# Substitutions in a nanobody designed against a DUF4878 protein

The target was a DUF4878 domain-containing protein from Cytophagales.

Target sequence: MKTLIIKTLISGLLMFSFPSFGQITPKSTAEKFFKEYQSLGVAKSIDNLYASNRWMEFSADAISGLKTQLDGLTLDFVGKFYGYELVKEKKIGENYLFLTCIGRYDRQPIRFDFEFYKPNNSWQIHSFSFDDKFGEDLK

Starting nanobody, numbered sequentially along the chain: EVQLVESGGGLVQPGGSLTLSCAASGFTGDPPWAAWYRQAPGKKRELVAFIFSGGYTARMDSVKGRFTISRDNAKNSVYLQMNSLRAEDTAVYYCAATWEGNAPLSWGQGTLVTVSS

Modelled complex:
């Protein structure tokens, strides 16, 4: 009985560290992107991803280029999408984060790279890319 | 700035072959993605085939087994080998490429392919 009381206080402190309202994390942003990619389509998923960075000035042409590339990741070209897996996370200090994901398709795994920046207290997308190269992760 | 120039289009009979070339200049590395699109009169531009920098290729179902995309990084060029050509392959063919991150999509000016008896 006495030992349970001490461990409960530690658990309670961890619960108060992350209020559920208003906190958007890089991992939750990546999760949301892949959900929206499946449910809302490429155009909306890219628009919503880049909405997380109100300070980044993207040309419409650059965003259109990303959407065009992702439209090629469809059933006729790469097969069915089965989901993603987070495979690497790398920090540069406390305020810059790389996430690498694998998208699983019938014909080809695709590497997705997200870079996030936190200039103050809110994370924003800084870079998004994808390709078929995995050699960097083996080094 | 990246410039893309297509060549190799022309008039060919059904069942014939053509090789389209796309030469790129004005960049310091290989694009992570390159593609061929086509647009027939009165139709929307459609993706025909693409290639990633790591070598993965894909093509639309209607050209599977007939068209092959490839590249030669030493020549900064992307190719579309078109075999067993059909009348429905008649279109202006465009090369496209983009860079990782925030780079815009670059397009060539197009090369006309006409498949006719």

Every structure and binding effect described here was predicted by computation, not measured.

## Phenylalanine 52 to isoleucine, glycine 55 to arginine, glycine 101 to phenylalanine, proline 104 to leucine

In the binder's CDR2 loop, Phe52 nestled among target Leu73, Ile110, Phe130, Asp131 and Asp132, while the Gly55 backbone hydrogen-bonded to that same Asp132. In CDR3, Gly101 grazed target Leu66 and Phe128, and Pro104 rested on target Asp61.

With all four replaced, predicted binding was far weaker, and the starting design remained the current lead. The mutant could not be placed reliably on the target. Losing the well-surrounded Phe52 ring was a plausible cause, but no substitution was tested separately.

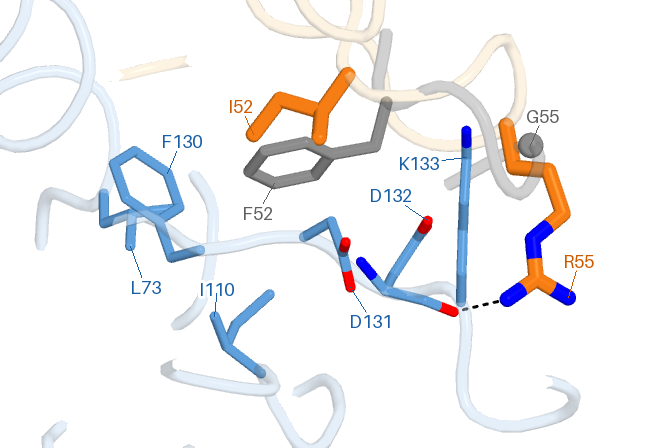
Phenylalanine 52 to isoleucine and glycine 55 to arginine, with old side chains gray, new ones orange, and target residues including Leu73, Phe130 and Asp132 blue. These views use one predicted model apiece and draw its polar contacts as dashes; the text follows the consensus of the predictions, so the two can differ.

## Tryptophan 33 to histidine

Histidine replaced the binder's Trp33, a CDR1 residue that lay against target Gln69. This mutant came out far behind in the prediction and was dropped. No dependable bound structure emerged, though the smaller, more polar ring may have covered this part of the target helix poorly.

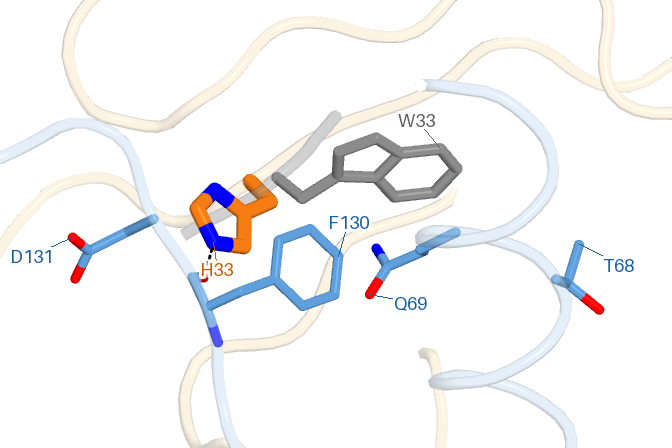
Tryptophan 33 to histidine, beside target Thr68, Gln69 and Phe130.

## Asparagine 102 to phenylalanine

Asn102 in CDR3, which hydrogen-bonded to target Tyr50, became phenylalanine. By the model, the mutant was much less likely to bind, so the current lead stood. Its position on the target was uncertain. Phenylalanine cannot reproduce an amide's hydrogen bonds, and its bulk may also have been hard to accommodate.

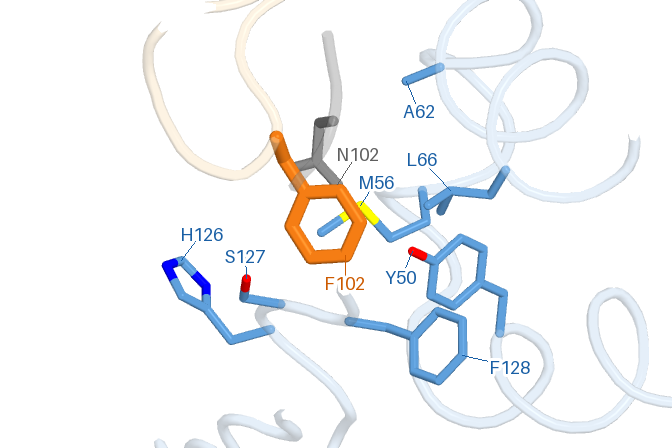
Asparagine 102 to phenylalanine, with target Tyr50, Ser127 and Phe128.

## Phenylalanine 52 to asparagine, serine 53 to tyrosine, threonine 98 to methionine, proline 104 to alanine

The binder's Phe52 covered the patch around target Leu73, Ile110 and Phe130, and neighbouring Ser53 brushed target Asp132 and Lys133. In CDR3, Thr98 met target Gln69 and Pro104 met target Asp61.

The combination fell far behind the current lead in the prediction and was discarded. Without a trustworthy complex, the cause stayed open. A polar asparagine seemed ill suited to a largely hydrophobic patch, but any of the other substitutions could have contributed.

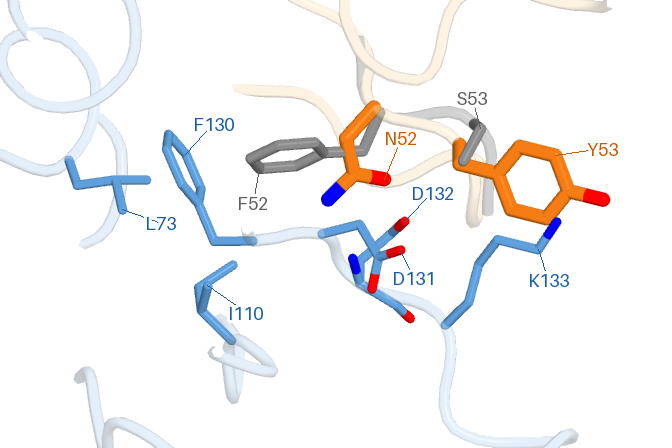
Phenylalanine 52 to asparagine and serine 53 to tyrosine, overlaid on the earlier design's pose near target Ile110, Phe130 and Lys133.

## Phenylalanine 50 to arginine

Arginine took the place of Phe50, a CDR2 residue lying against target Gly72 and Phe77. Predicted binding was much weaker, and phenylalanine was retained. The model found no convincing arrangement for the pair, perhaps because burying a charge against a nonpolar surface is costly.

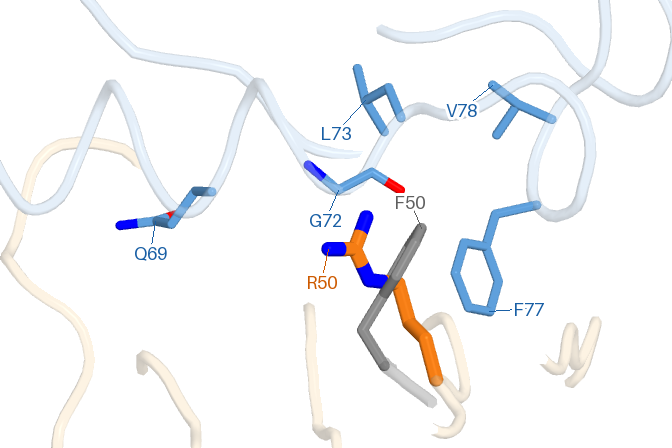
Phenylalanine 50 to arginine, near target Gly72, Leu73 and Phe77.

## Tyrosine 56 to leucine

This mutant put leucine at Tyr56 in CDR2. The tyrosine hydrogen-bonded to the backbone of target Phe77 and pressed against target Val78, Gln108 and Asp132, while its own backbone bonded to Asp132.

The model made the mutant far less likely to bind, leaving the current lead unchanged. No new contacts could be assigned with confidence. Leucine lacks both the hydroxyl and the flat ring, so it probably sacrificed a hydrogen bond and packing together.

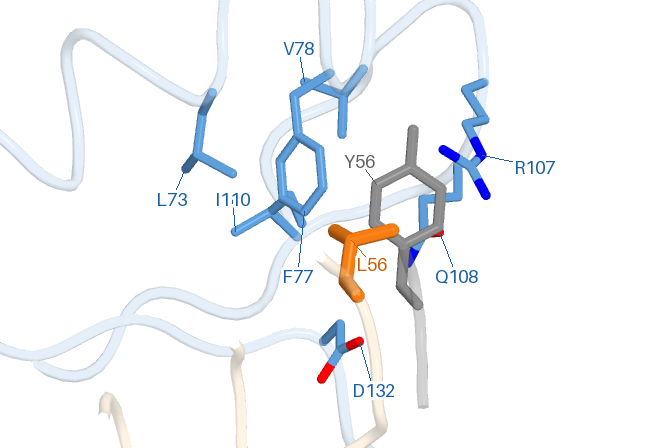
Tyrosine 56 to leucine, among target Phe77, Val78, Gln108 and Asp132.

## Tryptophan 33 to phenylalanine, glycine 54 to serine, tyrosine 56 to leucine, glycine 101 to phenylalanine

The binder's Trp33 contacted target Gln69, and its Gly54 and Tyr56 backbones both bonded to target Asp132. Tyr56 also reached target Phe77, Val78 and Gln108, whereas binder Gly101 only skimmed target Leu66 and Phe128.

Predicted binding was far weaker, and none of these substitutions was kept. The binding geometry was unresolved. Leucine at 56 had been damaging alone and might have sufficed here, so little could be concluded about the other three.

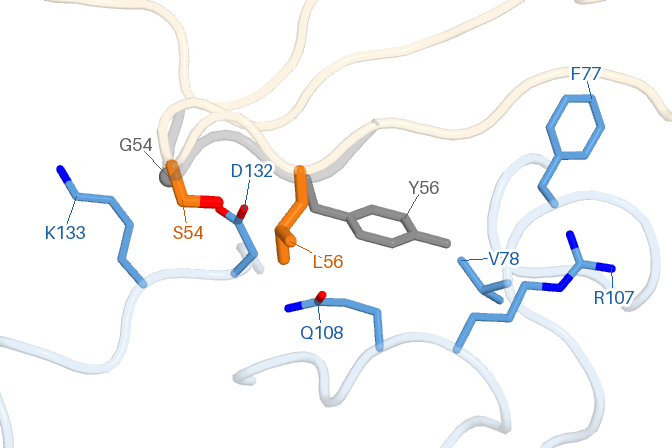
Tyrosine 56 to leucine and glycine 54 to serine, overlaid on the earlier design's pose near target Phe77, Gln108 and Asp132.

## Glycine 54 to asparagine, glycine 101 to phenylalanine, alanine 103 to valine, proline 104 to glutamate

Binder Gly54 made a backbone hydrogen bond to target Asp132. In CDR3, Gly101 lightly touched target Leu66 and Phe128, Ala103 grazed target Ala62, and Pro104 sat against target Asp61.

In the prediction, this mutant trailed by a wide margin, so the starting design was still the current lead. No reliable complex was obtained. Glutamate may have repelled target Asp61, or the larger side chains may have crowded the loops, but these effects could not be separated.

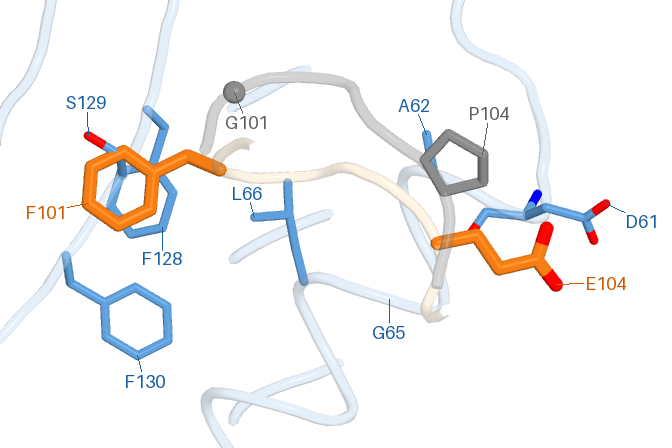
Glycine 101 to phenylalanine and proline 104 to glutamate, overlaid on the earlier design's pose near target Asp61, Leu66 and Phe128.

## Glycine 101 to lysine

Lysine replaced Gly101 in CDR3, which had made only glancing contact with target Leu66 and Phe128. Predicted binding was stronger, and this mutant became the current lead.

Lys101 formed a salt bridge with target Glu115 and lay along target Ser129. Elsewhere, the binder's own Asp61 gained contact with target Asp76. The likely benefit was reach: a long, positively charged side chain could engage an acidic residue on the target's strands that glycine had left unused.

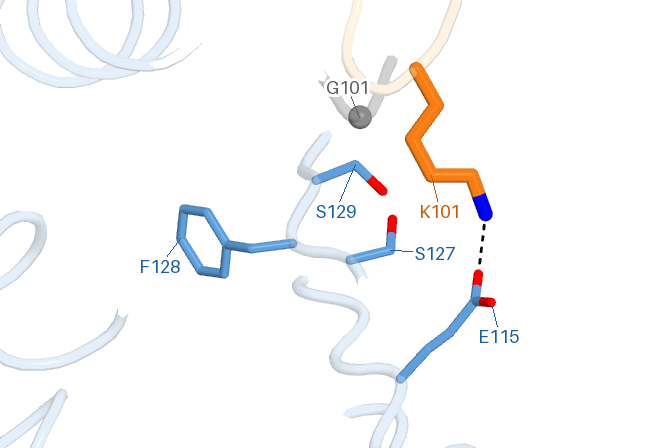
Glycine 101 to lysine, with target Glu115, Phe128 and Ser129.

## Serine 53 to glycine, threonine 57 to lysine, arginine 59 to tyrosine, lysine 101 to arginine

In CDR2, Ser53 brushed target Asp132 and Lys133, Thr57 had no consistent partner, and Arg59 skimmed target Asp76 and Phe77. The binder's Lys101 paired with target Glu115 and touched target Ser129.

The mutant came out about level in the prediction, so the current lead kept its lysine. Arg101 preserved the salt bridge and hydrogen-bonded to Ser129, while the other three positions stayed peripheral. Either positive side chain therefore seemed workable at 101, although gains and losses among the four substitutions might have cancelled.

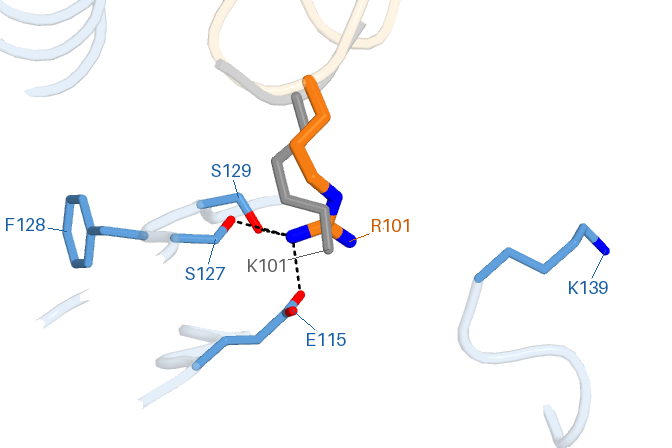
Lysine 101 to arginine, with target Glu115, Ser129 and Lys139.

## Aspartate 30 to asparagine

Asp30 in CDR1, which just reached target Lys133, became its neutral counterpart, asparagine. By the model, this mutant was more likely to bind. It took over as the current lead, carrying both Asn30 and Lys101.

Asn30 made no persistent contact with the target, so the contacts did not explain the gain. An effect on loop shape or overall charge was possible.

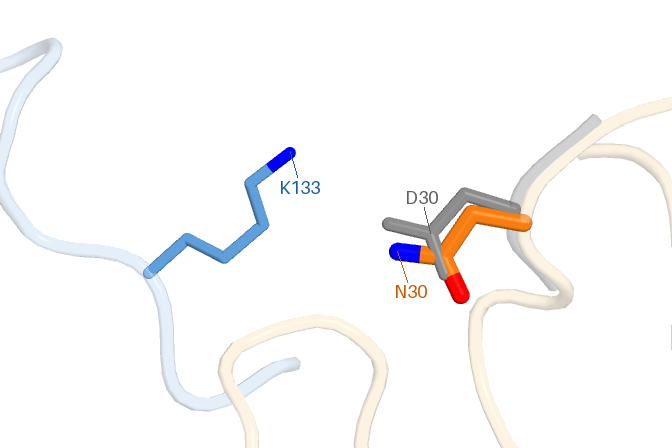
Aspartate 30 to asparagine, shown with target Lys133.

## Proline 32 to leucine, serine 53 to glycine, alanine 58 to glycine, arginine 59 to tyrosine

Pro32 in CDR1 had no regular contact with the target. In CDR2, Ala58 rested on target Phe77, Ser53 grazed target Asp132 and Lys133, and Arg59 grazed target Asp76 and Phe77.

This mutant came out ahead in the prediction, and all four substitutions joined the current lead. The new residues touched the target only lightly, Leu32 at Lys133, Gly58 at Phe77, and the other two as before. Elsewhere, binder Asp61 gained a backbone hydrogen bond to target Asp76, and binder Leu105 gained packing against target Gly65 and Gln69.

The nanobody may thus have settled a little differently on the target. Gly53 and Tyr59 had also appeared in the mutant that came out level, but no single substitution could be credited.

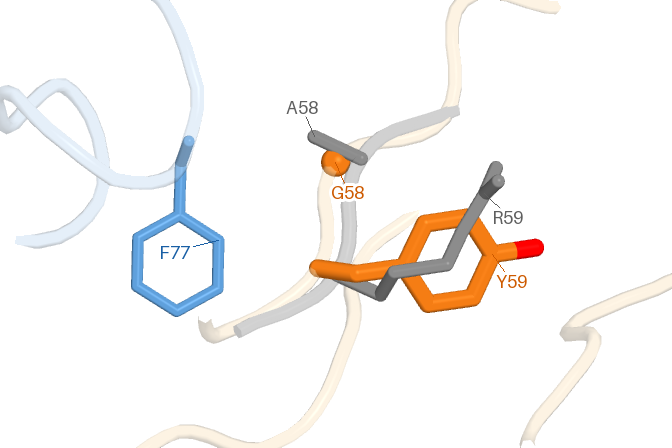
Arginine 59 to tyrosine and alanine 58 to glycine, beside target Phe77.

## Phenylalanine 52 to leucine, tyrosine 56 to glycine, glycine 58 to arginine, tyrosine 59 to glutamate

All four positions lay in CDR2. Phe52 contacted target Leu73, Ile110 and Phe130 through Asp132, and Tyr56 spanned target Phe77, Val78, Gln108 and Asp132. Gly58 and Tyr59 brushed target Phe77, with Tyr59 also near target Asp76.

Predicted binding was far weaker, and the mutant was set aside. Leu52 touched target Phe77, Phe130 and Asp132 but lost Leu73, Ile110 and Asp131. Gly56 kept only its backbone bond, Glu59 had no stable contact, and binder Gly55 and Asp61 lost their backbone bonds to the target.

Arg58 did gain a salt bridge to target Asp76, a hydrogen bond to target Thr74 and packing against Phe77. These apparently could not offset the combined losses, which included two aromatic rings.

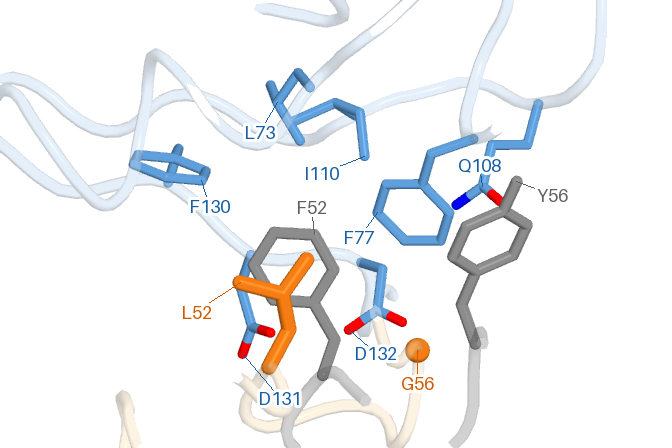
Phenylalanine 52 to leucine and tyrosine 56 to glycine, among target Leu73, Phe77, Phe130 and Asp132.

## Leucine 105 to threonine

Threonine replaced Leu105 in CDR3, which lay across Gly65, Thr68 and Gln69 of a target helix. The model judged the mutant much less likely to bind, so leucine stayed.

Thr105 reached only Thr68. Binder Trp33 and Tyr37 picked up contacts with that same residue, but others disappeared, including binder Phe50 against target Leu73 and binder Leu47 against target Gly72. The shorter, polar side chain probably covered less of the helix and let the interface shift.

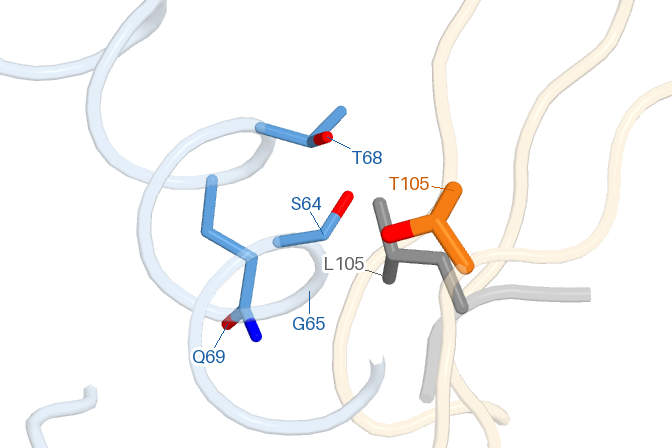
Leucine 105 to threonine, beside target Gly65, Thr68 and Gln69.

## Tyrosine 56 to histidine

Histidine was substituted for binder Tyr56, which bonded to the backbone of target Phe77 and contacted target Val78, Gln108 and Asp132. The mutant finished far behind the current lead in the prediction and was not kept.

His56 still met Gln108 and Asp132, even adding a hydrogen bond to the latter, but it lost the Phe77 bond and the Val78 contact. Binder Asp61 also lost its bond to target Asp76, and binder Pro104 its contact with target Ala62. Together with the leucine result, this suggested that tyrosine's length and terminal hydroxyl mattered more than simply being aromatic or hydrophobic.

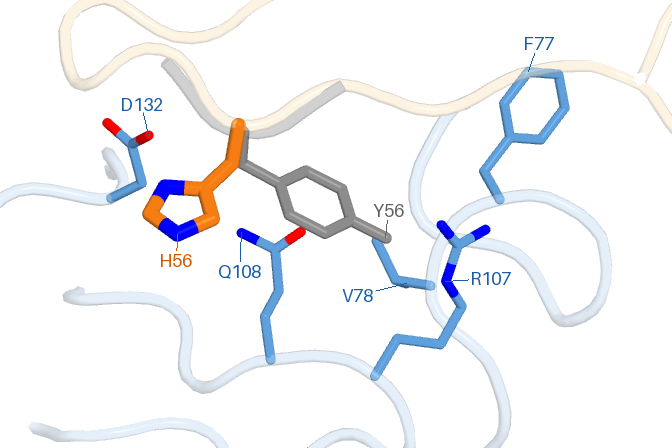
Tyrosine 56 to histidine, among target Phe77, Val78, Gln108 and Asp132.

## The resulting design and the target's preferences

The best design combined aspartate 30 to asparagine, proline 32 to leucine, serine 53 to glycine, alanine 58 to glycine, arginine 59 to tyrosine and glycine 101 to lysine. Its predicted binding was far stronger than the starting design's, and its interface was modelled with confidence.

Final sequence: EVQLVESGGGLVQPGGSLTLSCAASGFTGNPLWAAWYRQAPGKKRELVAFIFGGGYTGYMDSVKGRFTISRDNAKNSVYLQMNSLRAEDTAVYYCAATWEKNAPLSWGQGTLVTVSS

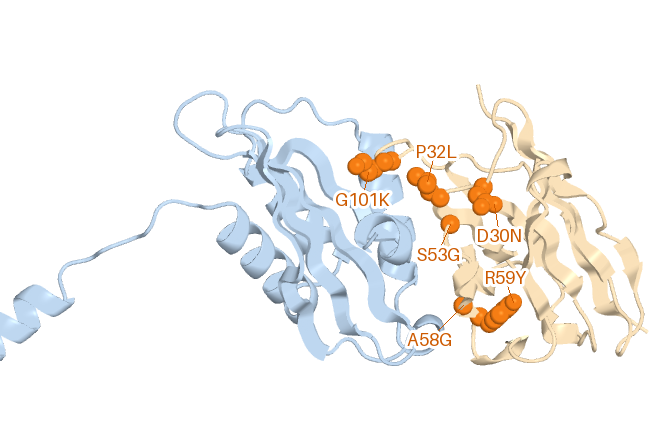
The whole final complex, with the target pale blue, the binder pale orange, and side chains that differ from the start as orange spheres.

The predictions favored an aromatic centre in CDR2: Phe50 against target Leu73 and Phe77, Phe52 on the patch around target Ile110 and Phe130, and Tyr56 reaching the backbone of target Phe77. The case for Phe52 was less direct, since it was never changed alone. Beside these rings, the backbone of binder residues 54 to 56 held target Asp132.

Along the target helix bearing Gln69, the model preferred a large ring at binder position 33 and leucine at 105. It favored a long, positive side chain at 101, facing target Glu115. At 102 it preferred a small polar asparagine, whose hydrogen bond went to target Tyr50 initially and to target Ser127 in the final design.

The predictions argued against a charged arginine at 50, a bulky phenylalanine at 102, and smaller side chains at 33, 56 or 105. Overall, they favored preserving the closely packed residues and varying those at the edge of the interface.